Interviewer: The target is a DUF2634 domain-containing protein from Priestia, possibly one domain of a longer chain. Target sequence: MISPKLENGDLVMKDGNLIMISGDEELIQSVQSILRTRKGEFFLDPDYGLSYDNLLSKGASEAEIRDDIIEALSKDDRIGAVTNISFVKEGRTLKISLTIQKQDETELTIDEVGLNA
The binder is a nanobody of 113 residues, numbered straight along the chain. Starting sequence: DVQLQASGGGSVQAGGSLRLSCVASQNILDFYNMGWYRQVPGSQRERVALITRRGTYYAGSVEGRFTISRDNAKNSIYLQMNNLKPEDSAVYYCRAADDKLYWGQGTQVTVSS

Predicted starting complex, target first:
């Protein structure tokens, strides 16, 4: 898959042209986008994104939040598995690290994705 | 250590059905997910079906024909394969995941035209 590179939600341009990304860089950007998009926020695909209901709930367990992350990423068939999901809470900010296994069984680690609560 | 025992492979004519089973040595609710993968010689393994605590997901090539299911009391997952095609011929592997990945041995599925 090939996609335009984004920084802070904005298209990146060089010499008047879009910078395009592919391979692992594109997959990492896609995962970050999914995790940072609240489910229901994207009107063309209401199932796109991460459910934030448990993240915003005071009583939710880490297991429930982990399941939300797995569900959000499991729609992408380029992702064979999601493992090693961990959380770092820094005040009101939640950061997520995880490993994805691609269909060729190679792994990518995605570190400390800050979530929009 | 976690063991996954896959079974139910065999030979079948195109249009036929098979049901694969995978029994885990531990409570399958302790895994984040489980799934079925397949591999033809010379190719990479591909995800066929995935079951999480909340849903099921399928490769486009099998959607509508294959169904993954779970029986928690038997620590098992299943793959019901209907309307089989010659391109479904492969070794099928059961897989479970938590903070580690666990693979079962393969079971051969052969679909003749």
């Amino acid at each position: 898959m090939i996609s335009p590179k984004l920084e802070n939600g904005d298209l990146v341009m060089k010499d008047g042209n879009l910078i395009m990304i592919s391979g692992d860089e594109e997959l990492i950007q896609s995962v970050q986008s999914i995790l940072r998009t609240r489910k229901g926020e994207f009107f063309l695909d209401p199932d796109y994104g991460l459910s934030y209901d448990n993240l915003l709930s005071k009583g939710a367990s880490e297991a429930e939040i982990r399941d939300d992350i797995i569900e959000a990423l499991s729609k992408d068939d380029r992702i064979g598995a999601v493992t090693n999901i961990s959380f770092v809470k820094e005040g009101r900010t939640l950061k997520i690290s995880l490993t994805i296994q691609k269909q060729d069984e190679t792994e990518l680690t995605i570190d400390e994705v800050g979530l929009n609560a | 250590d976690v063991q996954l025992q896959a079974s139910g492979g065999g030979s079948v004519q195109a249009g036929g059905s098979l049901r694969l089973s995978c029994v885990a040595s531990q409570n399958i609710l302790d895994f984040y997910n489980m799934g079925w993968y397949r591999q033809v010689p010379g190719s990479q393994r591909e995800r066929v079906a995935l079951i999480t605590r909340r849903g099921t997901y399928y490769a486009g090539s099998v959607e509508g024909r294959f169904t993954i299911s779970r029986d928690n009391a038997k620590n098992s997952i299943y793959l019901q394969m209907n309307n089989l095609k010659p391109e479904d011929s492969a070794v099928y592997y059961c897989r479970a995941a938590d903070d580690k990945l666990y693979w079962g041995q393969g079971t051969q599925v052969t679909v003749s035209s």
Where does it sit?

Designer: On a helix running from E64 to K75 of the target, rich in acidic residues, and on neighboring strands around G80-T83 and Q101-E105. In the starting model, CDR2 lies along the helix: binder R53 and R54 face D67 and D68, and Y57 covers E71, S74 and K75. CDR1 and CDR3 reach toward the strands. Poses and outcomes alike are computed, not measured: each effect comes from how a structure prediction model scores the interface. Whether any design really binds is unknown.

Interviewer: Would R54T/Y57R strengthen how the binder grips the target? Both sit in CDR2. R54 forms a salt bridge with D68, packs on D67, D68 and E71, and bonds to the backbone of E64; Y57 hydrogen-bonds to E71 and packs on E71, S74 and K75.

Designer: No, it is predicted to weaken the grip, by a large margin, so the starting design remains the incumbent. The model finds no reliable placement, so new contacts can't be read. Threonine has no charge to offer the acidic helix, a likely part of the loss, though the two replacements can't be separated.

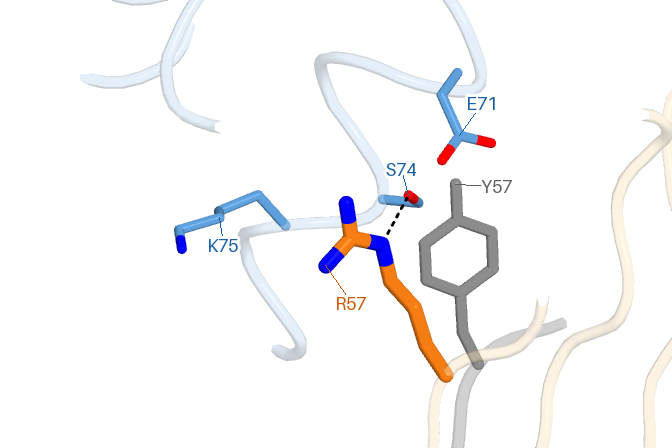
Binder Y57R near target E71, S74 and K75, with the old side chain in gray, the new one in orange and the target's residues in blue. Each close-up shows one of several predicted models, with close polar atoms joined by dashes; the text goes by what most predictions agree on, which may be fewer bonds.

Interviewer: I'm planning to introduce A97N/D99F, both in CDR3. A97 has no steady contact, and D99 only grazes target N84. What happens to binding?

Designer: Predicted binding decreases, and the incumbent stays. N97 now packs on A81, and F99 on R66 and T83, while framework residues Y37 and Q44 lose their contacts with G80 and D104. The contacts don't clearly explain the drop; swapping a charged side chain for a greasy ring may be part of it.

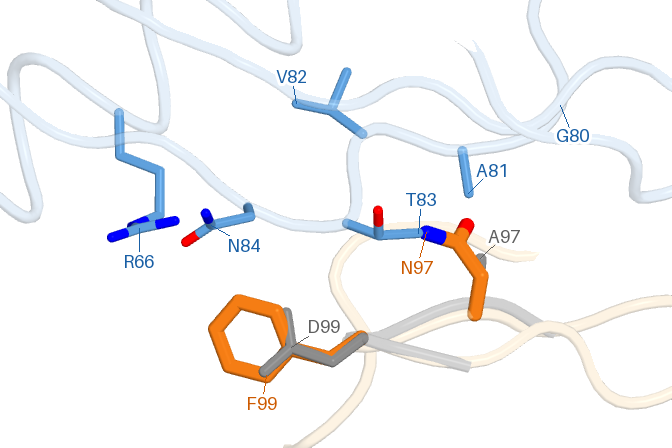
Binder D99F and A97N beside target R66, A81, T83 and N84, with the old binder laid onto the new pose.

Interviewer: With the Y32Q/T52N variant, does the binder become less sticky toward the target? Y32, in CDR1, packs on R66 and I70; T52, in CDR2, hydrogen-bonds to E71.

Designer: No, it is predicted to become stickier, and this variant becomes the incumbent. Q32 packs on I70 and A81, and its side chain bonds to the backbone of V82. N52 bonds to S74. Elsewhere, R54 gains a salt bridge with E71 and L101 packs on E105, while Y57 loses its bond to E71. The Y37 and Q44 contacts vanish here too, so losing them needn't be costly. Glutamine's polar end probably suits the exposed strand backbone, but the pair shares the credit.

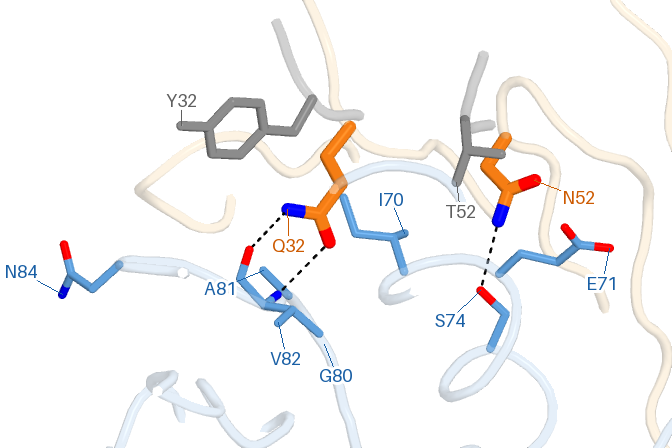
Binder Y32Q and T52N near target I70, S74, A81 and V82.

Interviewer: Would Y57D/D99L strengthen the grip? Y57 now packs on S74 and K75, and D99 makes a hydrogen bond to Q101 through its own backbone.

Designer: No, the model predicts a much weaker grip, and the incumbent stays. There is no trustworthy pose to read. Aspartate lacks the broad aromatic surface that tyrosine lays over S74 and K75, which may matter, but D99L could contribute too.

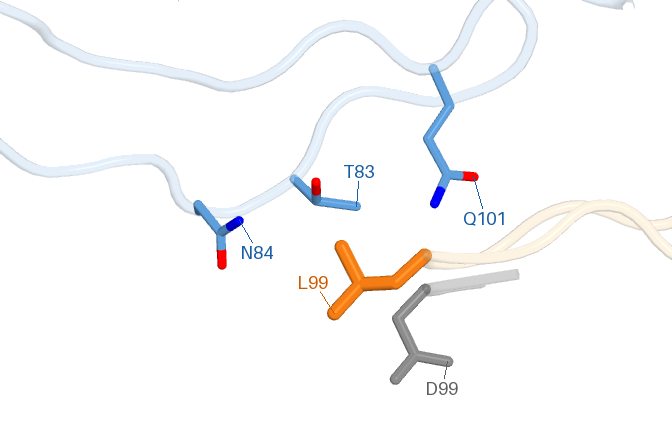
Binder D99L near target T83, N84 and Q101, laid onto the earlier design's pose.

Interviewer: Next, R54S/Y57M. R54 now has salt bridges with E64, D68 and E71, besides its packing on the helix and its bond to the backbone of E64. Y57 still packs on S74 and K75. What happens to binding?

Designer: Binding is expected to fall sharply, leaving the incumbent in place. The new side chains have no dependable position. Serine is short and neutral, so it probably can't replace arginine among those acids; methionine's share is unknown.

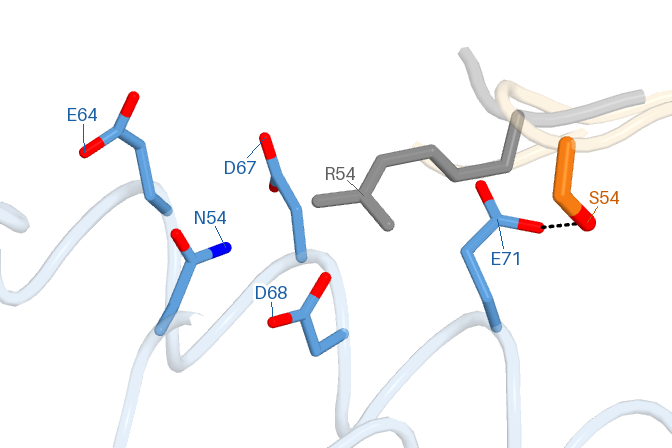
Binder R54S facing target E64, D67, D68 and E71.

Interviewer: Does L50Y/K100N leave the binder less sticky? L50, in CDR2, just grazes S74, and K100, in CDR3, just grazes Q101.

Designer: Yes, much less sticky by prediction, so the incumbent holds. Y50 does pack on S74, while N100 has no steady contact. Those contacts don't account for so large a drop. One possibility is that the bigger ring crowds a tight spot.

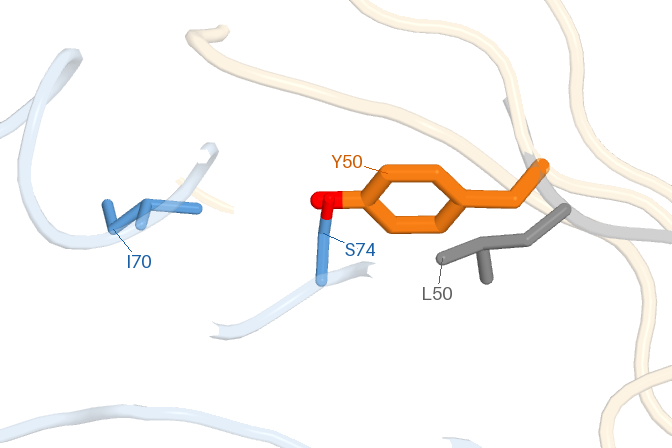
Binder L50Y near target I70 and S74.

Interviewer: Would R53H/Y57N strengthen the grip? R53, in CDR2, has a salt bridge with D67, and Y57 packs on S74 and K75.

Designer: No, the predicted grip is far weaker, and the incumbent is unchanged. The pose is too uncertain to give new contacts. Histidine is mostly uncharged at neutral pH, so the pairing with D67 likely suffers, while asparagine gives up the aromatic ring. Either could be responsible.

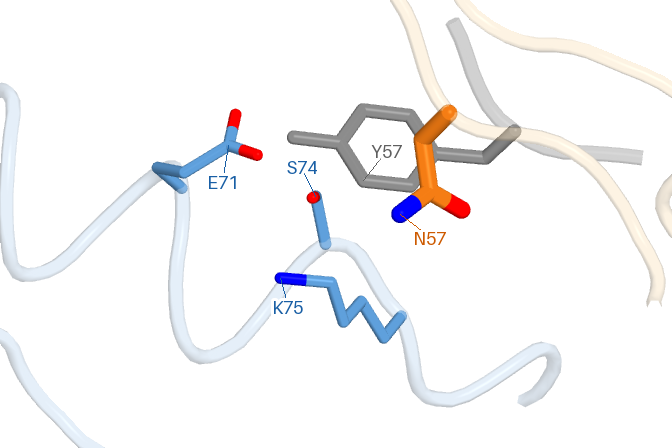
Binder Y57N near target E71, S74 and K75.

Interviewer: Suppose I introduce L29S/Q32Y, both in CDR1. L29 has no steady contact; Q32 packs on I70 and A81 and bonds to the backbone of V82. What happens to binding?

Designer: Computed binding drops heavily, and the incumbent stays. No confident arrangement emerges for either residue. Q32Y restores the starting tyrosine, which probably can't copy glutamine's bond to the strand, but L29S clouds the comparison.

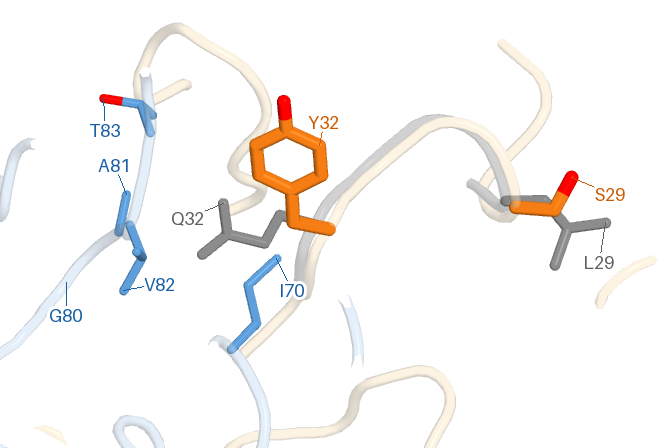
Binder Q32Y and L29S near target I70, A81 and V82.

Interviewer: With R54Y/A97G, is the binder less sticky? R54 has its salt bridges with E64, D68 and E71, and A97 lightly touches G80 and A81.

Designer: Yes, a great deal less sticky in the prediction; the incumbent remains. The model commits to no new contacts. Tyrosine is large but neutral, so size alone probably doesn't replace arginine's charge. The glycine may also play a part.

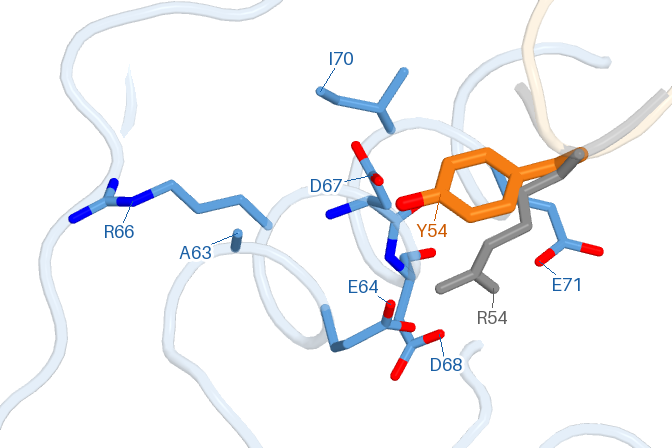
Binder R54Y near target E64, D67, D68 and E71, laid onto the earlier design's pose.

Interviewer: Would R54N/L101Q strengthen the grip? R54 holds the same acidic cluster, and L101, in CDR3, packs on E105.

Designer: No, it is predicted to weaken the grip severely, and the incumbent stands. The new side chains can't be placed with confidence. Asparagine is polar but uncharged, again a plausible cause, with L101Q an unseparated second change.

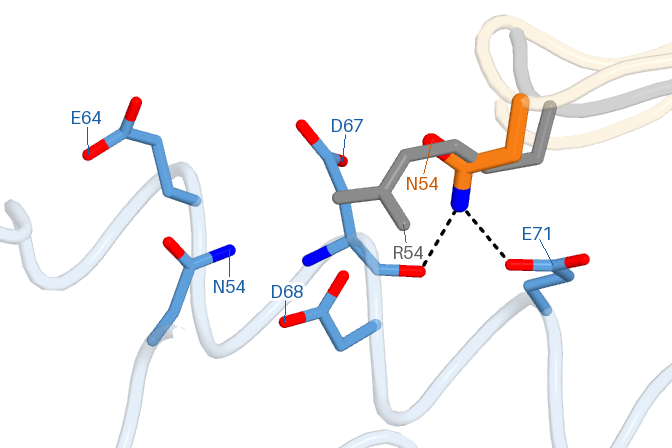
Binder R54N facing target E64, D67, D68 and E71.

Interviewer: And N33G/R54K? N33, in CDR1, bonds through its side chain to the backbone of G80, and R54 still holds the acidic cluster. What happens to binding?

Designer: Binding decreases in the model, plainly but less drastically than in the other R54 steps so far. The incumbent stays. K54 packs only on E71, without the salt bridges, and G33 has no steady contact; L101 gains packing on A81. Lysine keeps the charge, so charge alone is probably not enough here, though glycine also removes a side-chain bond.

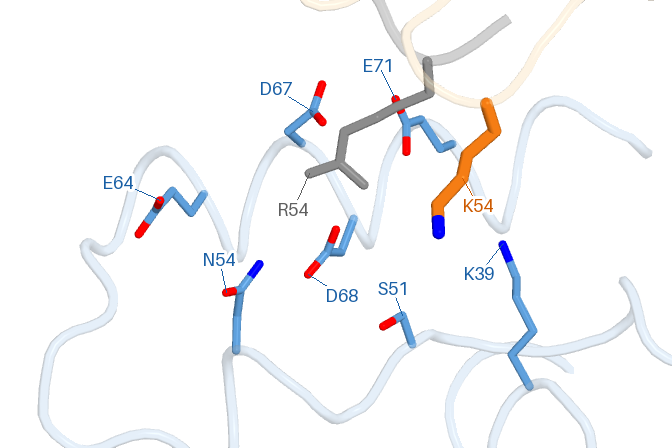
Binder R54K near target E64, D67, D68 and E71.

Interviewer: Does R53Q/R95H make the binder less sticky? R53 has its salt bridge with D67; R95, in CDR3, packs on G80 and bonds to its backbone.

Designer: Yes, far less sticky as predicted, and the incumbent is kept. No new contacts can be trusted. Glutamine can't form a salt bridge with D67, a likely cost, but the change at R95 may cost something as well.

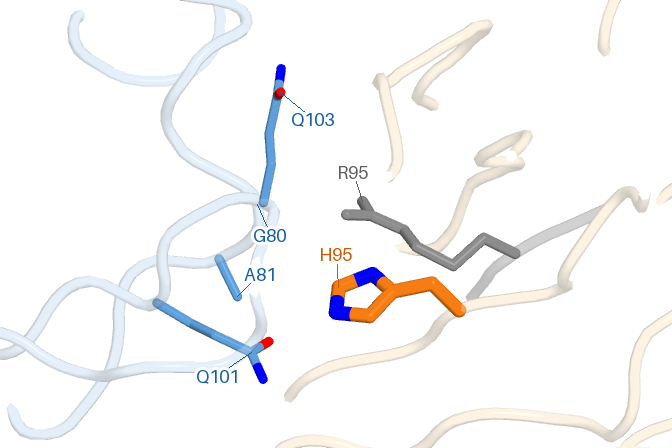
Binder R95H near target G80, A81, Q101 and Q103.

Interviewer: Would L50F/R54Y strengthen the grip? L50 grazes S74, and R54 has its salt bridges to the helix.

Designer: No, the modelled grip weakens greatly, so the incumbent carries on. Neither ring settles into a reliable position. Losing the charge at 54 is the likelier problem, though a bulkier residue at 50 could add to it.

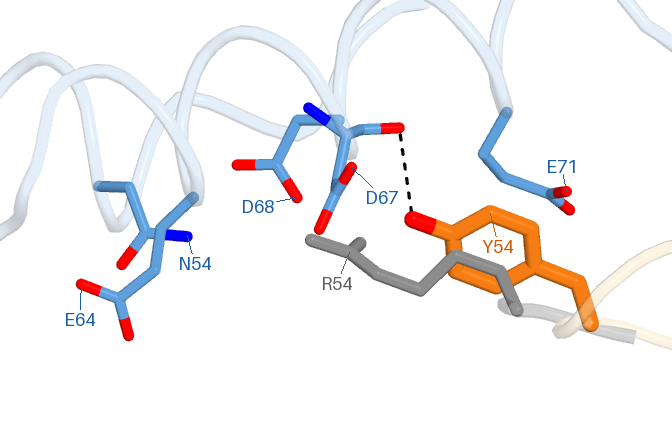
Binder R54Y facing target E64, D67, D68 and E71.

Interviewer: Now R54Q/D99I. R54 is in the same acidic cluster, and D99 bonds to Q101 through its backbone. What happens to binding?

Designer: Predicted binding falls by a wide margin, and the incumbent stays. Again the pose is too doubtful to interpret. Glutamine has length and polarity but no positive charge, which probably hurts beside so many acids; D99I remains a possible contributor.

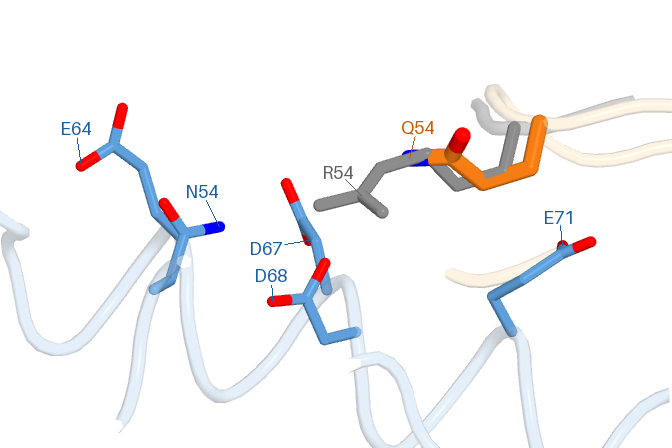
Binder R54Q facing target E64, D67, D68 and E71.

Interviewer: With R53K/G55S, does the binder become less sticky? R53 has its salt bridge with D67, and G55, also in CDR2, has no steady contact.

Designer: No, stickier, according to the prediction, and this variant becomes the incumbent. K53 keeps the salt bridge, packs on D67 and adds a backbone hydrogen bond to E71. S55 bonds to E71 through both backbone and side chain. Nearby, R47 bonds to the backbone of K75, L50 packs on S74 and N52 on E71, while R54 gives up its packing on D67 and D68 and its bond to E64. Lysine preserves the needed charge and serine adds a polar group, a likely reason for the gain, which the two share.

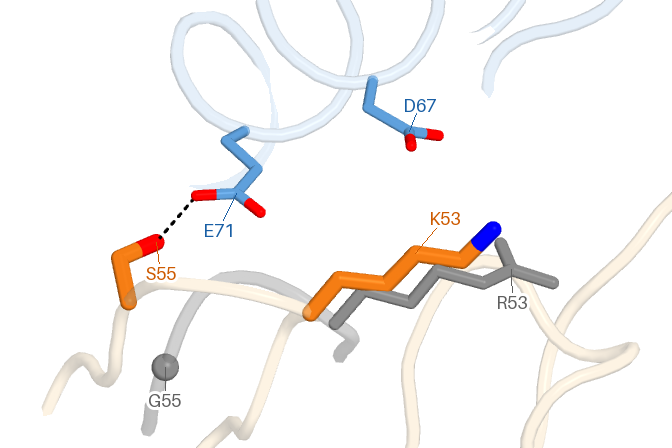
Binder R53K and G55S near target D67 and E71.

Interviewer: Would R54Y/D98S strengthen the grip now? R54 has a salt bridge with D68, packs on E71 and bonds to it through its backbone. D98, in CDR3, brushes A81 and T83.

Designer: No, a weaker grip is predicted, and the incumbent stays. Y54 packs on D67, and S98 touches what D98 did. N33, N52 and Y57 gain hydrogen bonds, but L50, N52 and K53 lose packing. The lost salt bridge with D68 probably outweighs the gains.

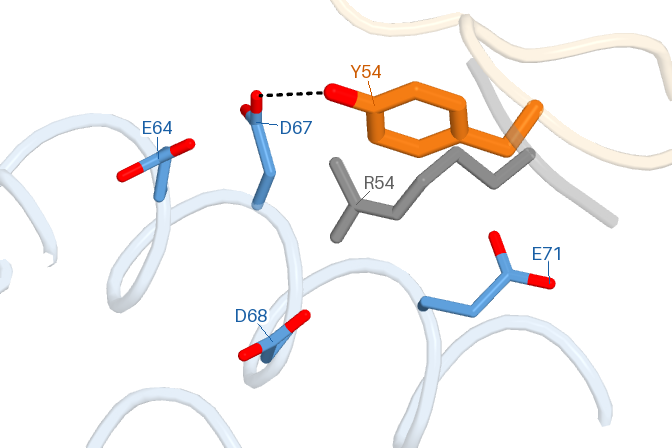
Binder R54Y near target E64, D67, D68 and E71.

Interviewer: Last pair: N52S/R95Q. N52 packs on E71 and bonds to S74; R95 bonds to Q103 and to the backbone of G80. What happens to binding?

Designer: Binding is predicted to decrease, and the incumbent stays. S52 bonds to E71 instead, and Q95 keeps Q103 but loses G80. R54 and Y57 gain contacts with D68 and E71, while Q32 loses packing on A81 and K53 loses its packing on D67 and its bond to E71. Shorter side chains at both positions probably reach less of the target.

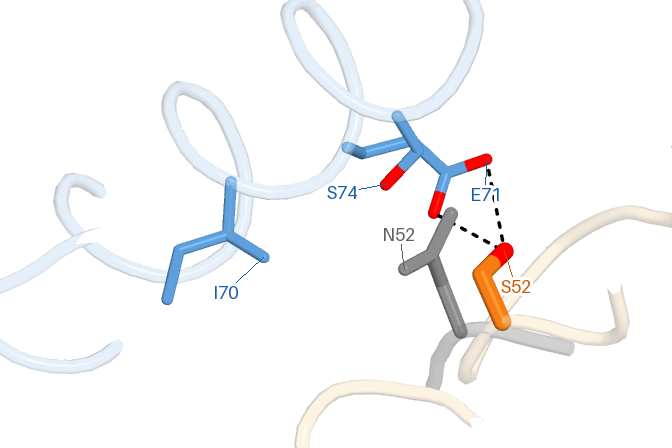
Binder N52S near target I70, E71 and S74.

Interviewer: So which design comes out on top?

Designer: The incumbent from the R53K/G55S step, which also carries Y32Q and T52N. It is predicted to bind far better than the start, with moderate confidence in its interface.
Final sequence: DVQLQASGGGSVQAGGSLRLSCVASQNILDFQNMGWYRQVPGSQRERVALINKRSTYYAGSVEGRFTISRDNAKNSIYLQMNNLKPEDSAVYYCRAADDKLYWGQGTQVTVSS

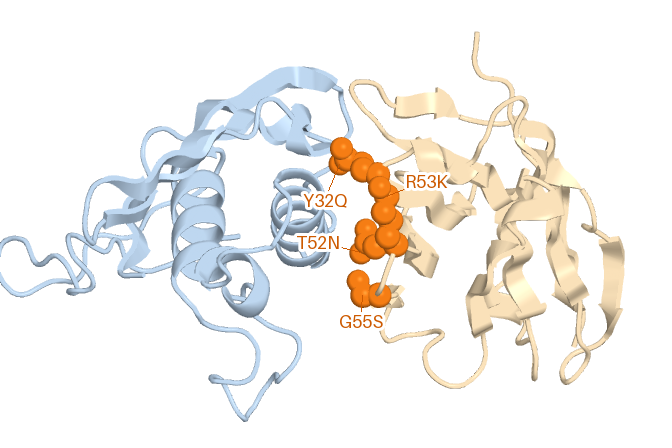
The whole final complex, with the target in pale blue, the binder in pale orange and the side chains that differ from the start as orange spheres.

Interviewer: What does this target want from a binder?

Designer: The predictions favor positive charge in CDR2, facing the acidic helix. Position 54 favors arginine: every substitute tried scores worse, including lysine, though always alongside another replacement. Position 53 favors a positive charge that reaches D67; lysine appears in a winning pair, while histidine and glutamine appear in losing ones.

Around them, the predictions favor tyrosine at 57, over S74 and K75, and small polar residues at 52 and 55, near E71 and S74. At 52, asparagine looks preferable to serine, with R95Q clouding that test. On the strand side, they favor glutamine at 32 to reach V82's backbone, and arginine at 95 to reach G80 and Q103.

What to avoid: neutral side chains at 53 or 54, non-aromatic ones at 57, and, more tentatively, large rings at 50 or greasy residues at 99. Since every step pairs two replacements, these are leanings, not isolated effects.